Tuning an antibody fragment against a DUF1902 protein

The target was a protein containing DUF1902, a domain of unknown function. The binding site spanned helices, strands and loops, mixing charged side chains with hydrophobic patches.

Target sequence: MKPVQFLLRGYAEHKDGVWQAFCIDLCLAVQGESREEVIRKLHEQTYDYLKDIFEGEDYPYAAQLLARKAPLVQRLKYHYLAYREQVSRLRDVFTFKDAMPLKLA

Starting antibody Fv: VH: EVQLQQSGPELVKPGASVKISCKASGYTSTIKNMHWVKQSHGKSLEWVGYTYGSKGNTGYNQKFKSKATLTLDNSSRTAYMELRSLTSEDSAVYYCVRNEFVENGIILAYWGQGTTLTVSS VL: DIKMTQSPSSMYASLGERVTITCKASQGIYDLLSWFQQKPGKSPKTLIYRTSNLADGVPSRFSGSGSGQDYSLTISSLEYEDMGIYYCLQLGGLPRTFGAGTKLELK

Structure prediction before any mutation:
């Protein structure tokens, strides 16, 4: 049975003129020129990653690829930033926790 | 498993453009990703950028953003790097590299054989 | 950009000798550091990923260690086939950046 959605958790940060966004549950990263672009790119990369697992060539490796996580330090950073955002608004960094639909054929 | 075959050596004049190809073969129906690396005169390697996924998302080293255009054609399982406004500083060996995701990280698992670009006046 | 300072730039070593090559990052890179070997006329080959994990087919005489900004590659007992140039690569930030390389030659 294929999943119908994925909970995309991570953070994005603006550094040296470039946005970077990270998925902490699959250890994926992208870059972009704006907050909106970098999140869209991460959604697209995460979708392609999961599609390769459930409908593609990575199916034999699904157990290990679904278990990939970002380094511990990055996972701790996500939780710290999520807490910080409860106290103040951050300008060059933000966290996200988005349900993304997986319309896998 | 995956094998990457790059296009052959190029000898070009300054100001011209060149398009280097990297064709994937083996067990894959799609490329998934392709990264590009420049190696100048046996010196340190420089990461140029990448393409990823069905929509061809790209990321560039800002140093190369005005120089290189990276594209991906999954129907032919070929990635391309176009270099424009060539100068002698663009003379190098260029590699395509496919990453593999693994449990504990990312491996630069498959390297192309390299394409030598010579820009001469 | 994250600068990777690799040392030494070149070295001579004898068969059976223990060899250590270092890379220092200009900032933390979350242990996302890989090592490559490039033999003359060949493409680079991955030796180690994520600081200490051996790639498939890499002999156990190779090992990696480090954390934060300081990383090393060690060959416990040098063999003839280990000649070449060694590079580190950080994947902790964008752009990805390589060390300048270490040329390893037999005495």
């Amino acid at each position: 049975m294929k999943p119908v959605q994925f909970l995309l958790r991570g953070y994005a940060e603006h550094k040296d003129g470039v946005w970077q966004a990270f998925c902490i549950d699959l250890c994926l990263a992208v870059q972009g020129e704006s907050r909106e672009e970098v999140i869209r790119k991460l959604h697209e990369q995460t979708y392609d990653y999961l599609k390769d697992i459930f409908e593609g060539e990575d199916y034999p490796y699904a157990a290990q690829l679904l278990a990939r996580k970002a380094p511990l330090v990055q996972r701790l950073k996500y939780h710290y930033l999520a807490y910080r955002e409860q106290v103040s608004r951050l300008r060059d960094v933000f966290t996200f926790k988005d349900a993304m639909p997986l319309k896998l054929a | 498993e995956v094998q990457l075959q790059q296009s052959g050596p190029e000898l070009v004049k300054p100001g011209a453009s060149v398009k280097i190809s990297c064709k994937a073969s083996g067990y894959t129906s799609t490329i998934k990703n392709m990264h590009w690396v420049k190696q100048s005169h046996g010196k340190s390697l420089e990461w140029v950028g990448y393409t990823y996924g069905s929509k061809g998302n790209t990321g560039y080293n800002q140093k190369f953003k005005s120089k290189a255009t990276l594209t991906l054609d999954n129907s032919s399982r070929t990635a391309y790097m176009e270099l424009r406004s060539l100068t002698s500083e663009d003379s190098a060996v260029y590699y395509c590299v496919r990453n593999e995701f693994v449990e504990n990280g990312i491996i630069l698992a498959y390297w192309g054989q390299g394409t030598t670009l010579t820009v001469s006046s | 950009d994250i600068k990777m300072t690799q040392s030494p730039s070149s070295m001579y070593a004898s068969l059976g000798e223990r060899v250590t090559i270092t890379c220092k990052a200009s900032q933390g890179i979350y242990d996302l550091l890989s090592w490559f070997q490039q033999k003359p006329g060949k493409s680079p080959k991955t030796l180690i990923y994520r600081t200490s994990n051996l790639a498939d087919g890499v002999p156990s005489r190779f090992s990696g260690s480090g954390s934060g900004q300081d990383y090393s590659l060690t060959i416990s007992s040098l063999e003839y086939e280990d000649m070449g140039i060694y590079y580190c690569l950080q994947l902790g930030g964008l752009p990805r950046t390589f060390g300048a390389g270490t040329k390893l030659e037999l005495k």

The prefixes H: and L: mark the binder's heavy and light chains, and unprefixed residues belong to the target. Numbering runs sequentially along each chain rather than by an antibody convention. Every structure was predicted and every binding outcome inferred from those models, with nothing measured. Each variant was built on and compared with the parent sequence, the best design up to that point.

Variant 1. H:glycine 59 was changed to proline and L:tyrosine 30 to leucine. The glycine had grazed Gln31, while the tyrosine had packed against Pro71, Val73 and Gln74 and hydrogen-bonded to Lys77. Predicted binding fell far below the parent's. No reliable complex emerged to inspect, but proline may have strained the backbone, or leucine may have covered too little of the tyrosine's patch.

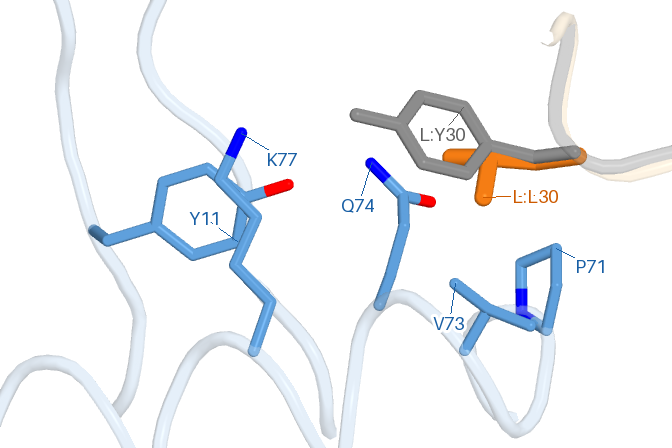
L:tyrosine 30 to leucine, overlaid on the parent pose near Pro71, Val73 and Gln74, with the old side chain gray, the new orange and the target blue. In every panel, a dashed line is a polar contact in that particular model; only those that persist from model to model count as bonds in the text.

Variant 2. H:tyrosine 52 became threonine, H:valine 102 tryptophan and L:leucine 94 glutamate. The tyrosine had rested on Gln45, and the valine's backbone had bonded to Arg68. The leucine had contacted Gln20, Val30 and Gln31, with a backbone bond to Gln20. The complex was predicted to form far less readily. Its geometry was uncertain, though a lost ring, added bulk and a charge beside Val30 were all plausible liabilities.

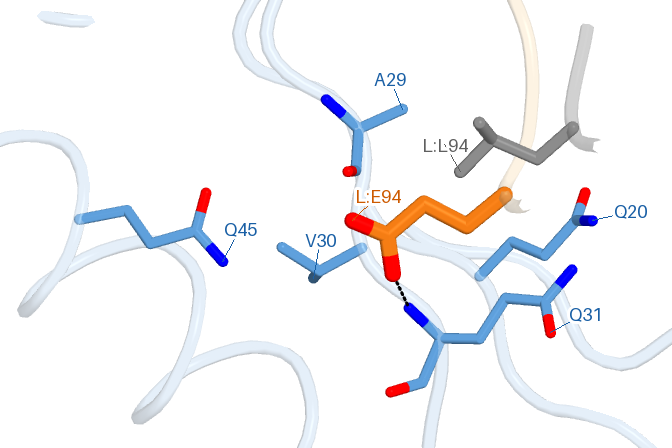
L:leucine 94 to glutamate, with Gln20, Val30 and Gln31.

Variant 3. H:serine 54, hydrogen-bonded to Asp48 through backbone and side chain, became glycine. H:asparagine 57, bonded to Glu44, became aspartate. In silico, affinity declined steeply, and the binder had no dependable placement. Aspartate lacks asparagine's hydrogen-bond donor and may have repelled Glu44.

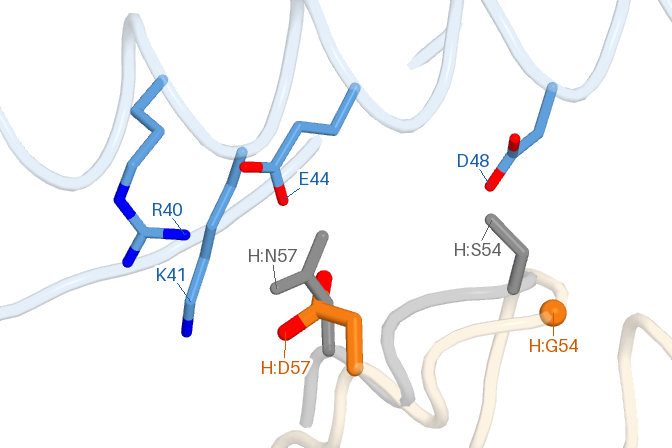
H:asparagine 57 to aspartate and H:serine 54 to glycine, with Glu44 and Asp48.

Variant 4. H:glycine 59 became lysine, H:glutamate 103 tyrosine and L:tyrosine 30 histidine. The first two had only brushed the target, at Gln31 and at Gln64 and Arg68 respectively; the tyrosine had covered the Pro71 patch. Much of the predicted affinity was lost. No trustworthy structure identified the cause, although a second setback involving H:Gly59 hinted that this position might need glycine's small size or flexibility.

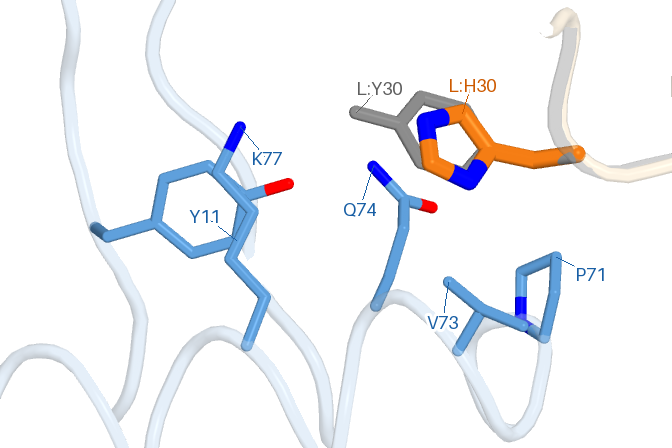
L:tyrosine 30 to histidine, overlaid on the parent pose near Pro71, Val73 and Lys77.

Variant 5. L:tyrosine 30 was changed to aspartate and L:leucine 94 to serine, replacing the side chains that lay against Pro71 and Val30 respectively. Modelled binding was sharply down, with no convincing docked arrangement. Two short polar residues probably could not replace the nonpolar surface removed.

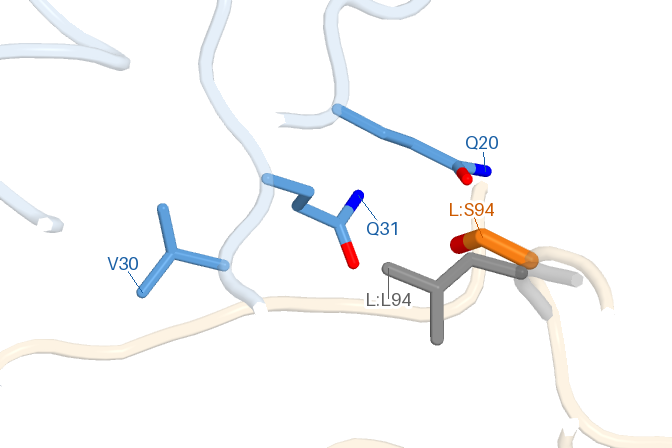
L:leucine 94 to serine, overlaid on the parent pose near Gln20, Val30 and Gln31.

Variant 6. H:asparagine 57 became aspartate, H:valine 102 threonine and L:glycine 93 serine. The originals had, respectively, bonded to Glu44, bonded through the backbone to Arg68 and skimmed Gln20. This binder was expected to associate much less readily, and its position was unresolved. The change shared with variant 3 strengthened the suspicion against an acid facing Glu44, without isolating it.

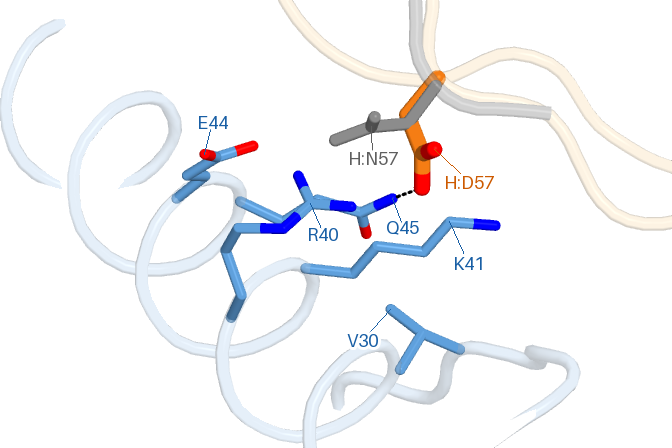
H:asparagine 57 to aspartate, with Arg40, Lys41 and Glu44.

Variant 7. H:lysine 55, in slight contact with Glu44 and Asp48, became tyrosine. H:glutamate 103, at the fringe of Gln64 and Arg68, became glycine. Computed affinity declined relative to the parent. The new ring packed on both acids and the glycine stayed peripheral, but H:Val102 lost its backbone bond to Arg68. Glycine may have loosened that loop, and the added packing may have been a poor trade for a positive charge beside two carboxylates.

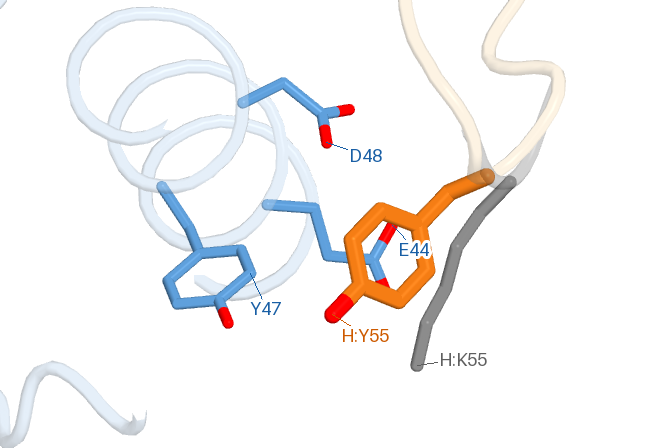
H:lysine 55 to tyrosine, with Glu44, Tyr47 and Asp48.

Variant 8. H:phenylalanine 101, seated against Leu28, Tyr49 and Arg68, became tryptophan, while L:tyrosine 30 on the Pro71 patch became glutamine. The result was a large loss of predicted affinity. No credible binding mode was found. Tryptophan may have been too large for its seat, or glutamine a poor substitute for a flat ring.

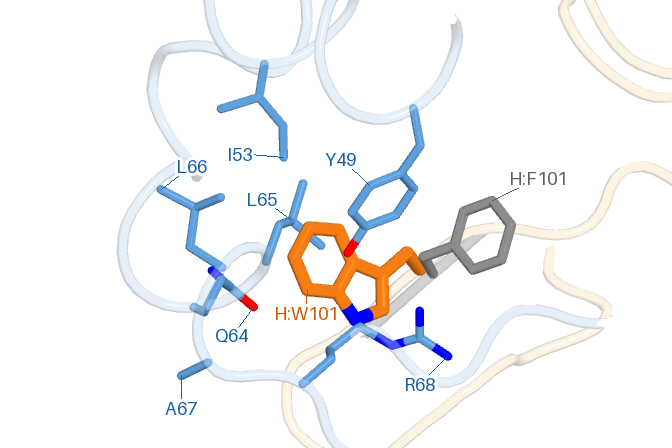
H:phenylalanine 101 to tryptophan, overlaid on the parent pose near Tyr49, Leu65 and Arg68.

Variant 9. H:phenylalanine 101 was changed to leucine and L:tyrosine 30 to asparagine, removing the rings that met Tyr49 and Pro71. Predicted binding dropped far below the parent's, again without a well-defined complex. Both replacements were smaller and probably left their surfaces poorly covered.

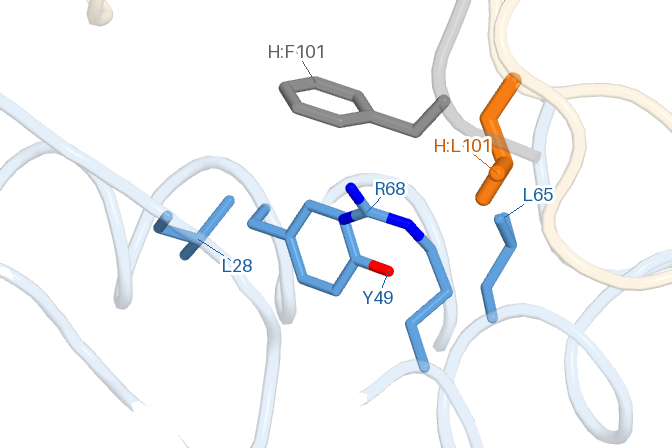
H:phenylalanine 101 to leucine, overlaid on the parent pose near Leu28, Tyr49 and Arg68.

Variant 10. H:tyrosine 52, lying on Gln45, and L:leucine 94, lying on Gln20, Val30 and Gln31, both became phenylalanine. The complex was predicted to form far more readily, and this variant became the parent. H:Phe52 kept the Gln45 contact, and H:Asn57 gained packing on Lys41. L:Phe94 retained the backbone bond to Gln20 and packed along Ala29, Val30 and Gln31. A broad nonpolar ring plausibly suited that strand, and the hydroxyl at H:52 appeared dispensable, but the two contributions could not be separated.

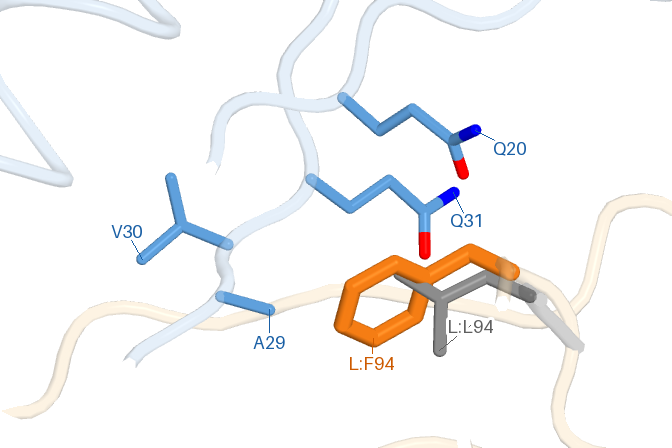
L:leucine 94 to phenylalanine, with Gln20, Ala29, Val30 and Gln31.

Variant 11. H:tyrosine 50 became phenylalanine, H:valine 102 isoleucine and L:tyrosine 30 phenylalanine. The originals had hydrogen-bonded to the Gln31 backbone, Arg68 and Lys77 respectively. In silico, affinity was on par with the parent, which was retained. Those bonds disappeared and H:Phe101 left Leu28, but L:Phe30 preserved the tyrosine's packing. H:Ile102 met Tyr61, H:Phe52 reached Val30, and H:Lys55 formed a salt bridge with Glu44. Gains may have offset losses, and the ring at L:30 seemed more important than its hydroxyl.

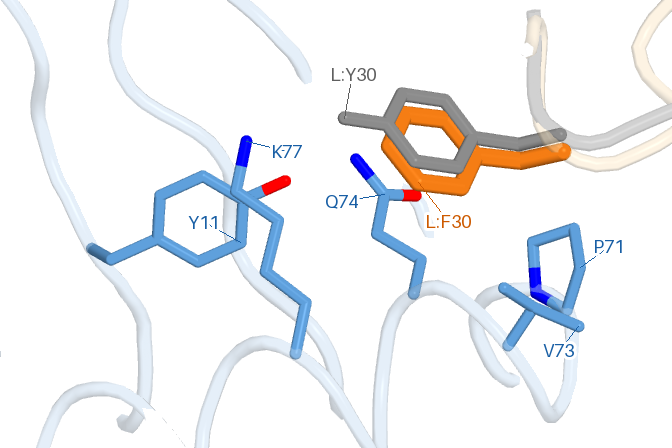
L:tyrosine 30 to phenylalanine, with Pro71, Val73, Gln74 and Lys77.

Variant 12. H:phenylalanine 101, against Leu28, Tyr49 and Arg68, became leucine, and L:leucine 32, against Pro71, became isoleucine. Some predicted affinity was lost. L:Ile32 still touched Pro71, but H:Leu101 exchanged the ring's partners for Leu65, and H:Asn57 stopped packing on Lys41. New hydrogen bonds from the H:Gly105 backbone to Arg68 and from L:Arg50 to the Lys69 backbone did not compensate. As in variant 9, leucine seemed unable to span the phenylalanine's site.

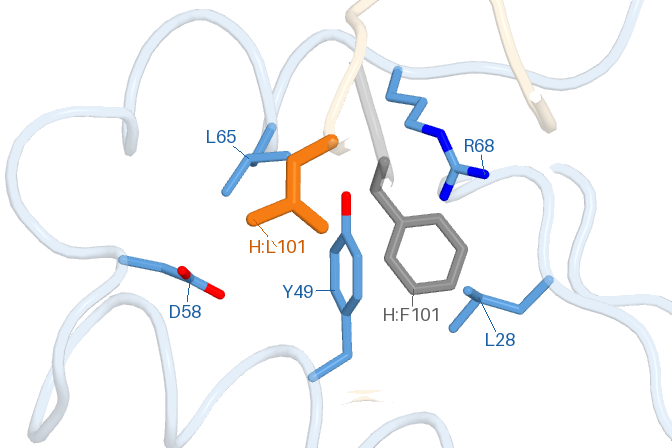
H:phenylalanine 101 to leucine, with Leu28, Tyr49, Leu65 and Arg68.

Variant 13. H:serine 54, bonded to Asp48, was changed to glycine, and H:glutamate 103, grazing Gln64 and Arg68, to aspartate. Modelled binding was essentially flat, so the parent stood. The glycine made no lasting contact, and the aspartate only skimmed Gln64. H:Thr30 picked up Glu57 and Asp58, perhaps offsetting the loss of H:Ser29's backbone bond to Glu57, H:Asn57's bond to Glu44 and H:Phe101's packing on Leu28. Tolerance of this glycine pointed further toward the aspartate in variant 3, although the parents differed.

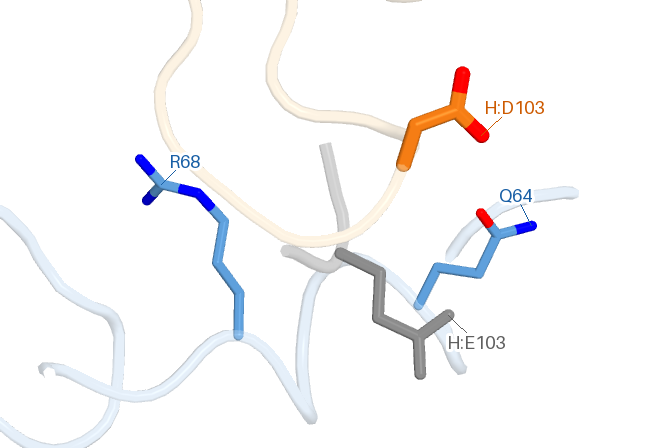
H:glutamate 103 to aspartate, with Gln64 and Arg68.

Variant 14. H:threonine 58, whose backbone had bonded to Lys41, became leucine. L:tyrosine 30, spread over Pro71, Val73, Gln74 and Lys77, became glutamate. The complex was expected to form much less readily and could not be modelled with confidence. Any attraction to Lys77 probably failed to repay the lost ring, though the leucine may also have disturbed its loop.

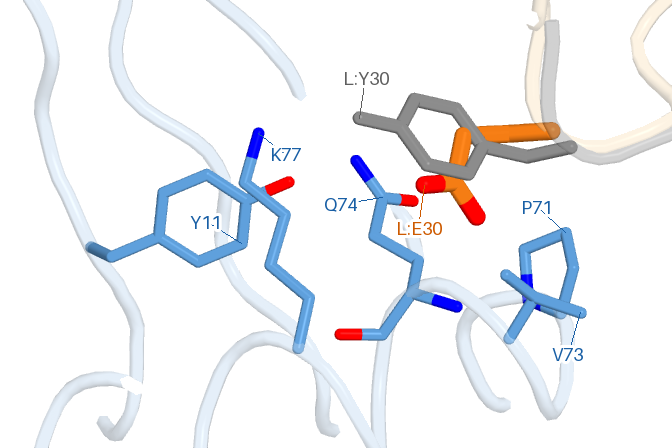
L:tyrosine 30 to glutamate, overlaid on the parent pose near Pro71, Val73 and Lys77.

Variant 15. H:serine 29, hydrogen-bonded to Glu57, became arginine, and L:tyrosine 30 on the Pro71 patch became histidine. Computed affinity roughly matched that of the parent, which was kept. The arginine formed a salt bridge with Asp58 and packed on Tyr61, while the histidine held only Val73 and Gln74. H:Asn57 gained a bond to the Lys41 backbone, and H:Ser54 lost its side-chain bond to Asp48. The smaller ring was tolerated here, perhaps helped by the arginine or the improved parent, so histidine alone need not have explained variant 4.

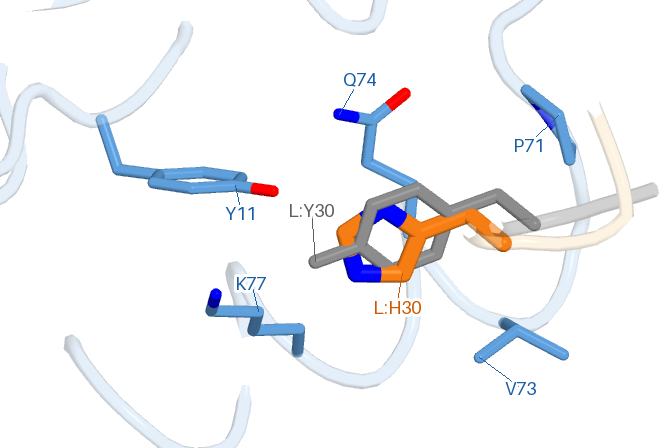
L:tyrosine 30 to histidine, with Pro71, Val73, Gln74 and Lys77.

Variant 16. H:tyrosine 50 became leucine, L:glutamine 27 glutamate and L:glycine 92 alanine. The tyrosine had bonded to the Gln31 backbone, while the glutamine and glycine had lightly touched Lys15 and Phe22 respectively. Predicted affinity was gained, and the changes were kept. L:Glu27 formed a salt bridge with Lys15, and L:Ala92 remained marginal. H:Leu50 had no persistent contact, but H:Phe52 now packed on Val30 and Lys41, and H:Lys55 on Glu44. The new charge pair and extra room for H:Phe52 were plausible contributors, neither tested alone.

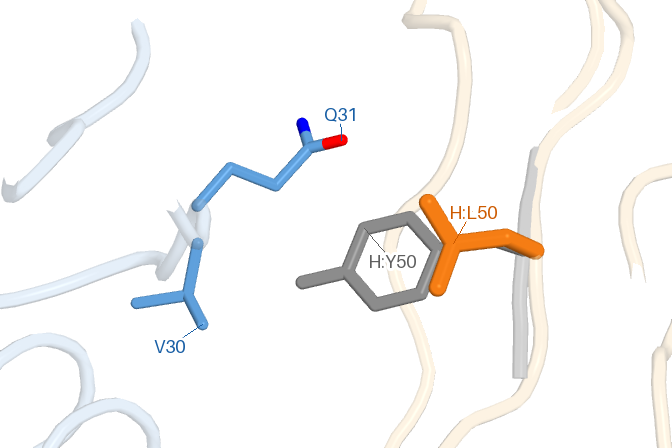
H:tyrosine 50 to leucine, with Val30 and Gln31.

Variant 16 was the best design overall, with a confidently modelled interface and far stronger predicted binding than the start. It carried H:Leu50, H:Phe52, L:Glu27, L:Ala92 and L:Phe94.

Final sequence: VH: EVQLQQSGPELVKPGASVKISCKASGYTSTIKNMHWVKQSHGKSLEWVGLTFGSKGNTGYNQKFKSKATLTLDNSSRTAYMELRSLTSEDSAVYYCVRNEFVENGIILAYWGQGTTLTVSS VL: DIKMTQSPSSMYASLGERVTITCKASEGIYDLLSWFQQKPGKSPKTLIYRTSNLADGVPSRFSGSGSGQDYSLTISSLEYEDMGIYYCLQLAGFPRTFGAGTKLELK

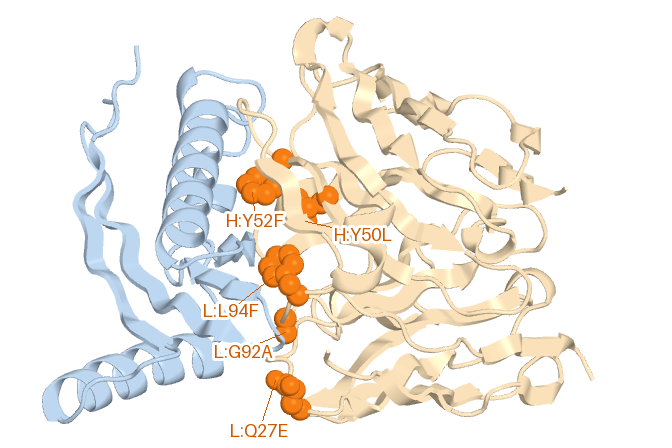
The whole final complex, with the target pale blue, the binder pale orange and side chains differing from the start as orange spheres.

Against this target, the predictions favored aromatic side chains at four positions. These were phenylalanine at H:101 against Leu28, Tyr49 and Arg68; at H:52 against Val30, Lys41 and Gln45; and at L:94 along Ala29 to Gln31; plus tyrosine at L:30 over Pro71, Val73 and Gln74, where phenylalanine or histidine could also be tolerated.

Around these rings, the models favored complementary polar groups: H:Asn57 and H:Lys55 facing Glu44, H:Lys65 facing Glu33, and L:Glu27 facing Lys15. H:Ser54 bonded to Asp48 but appeared replaceable. Backbone bonds from H:Thr58 to Lys41, H:Tyr60 to Gln31, H:Val102 and H:Gly105 to Arg68, and L:Phe94 to Gln20 argued for preserving the backbone's shape.

The predictions disfavored a non-aromatic residue at L:30, leucine or tryptophan at H:101, a small polar or acidic residue at L:94, aspartate at H:57 and replacement of H:Gly59. Because every variant combined changes, each of these preferences remained an inference.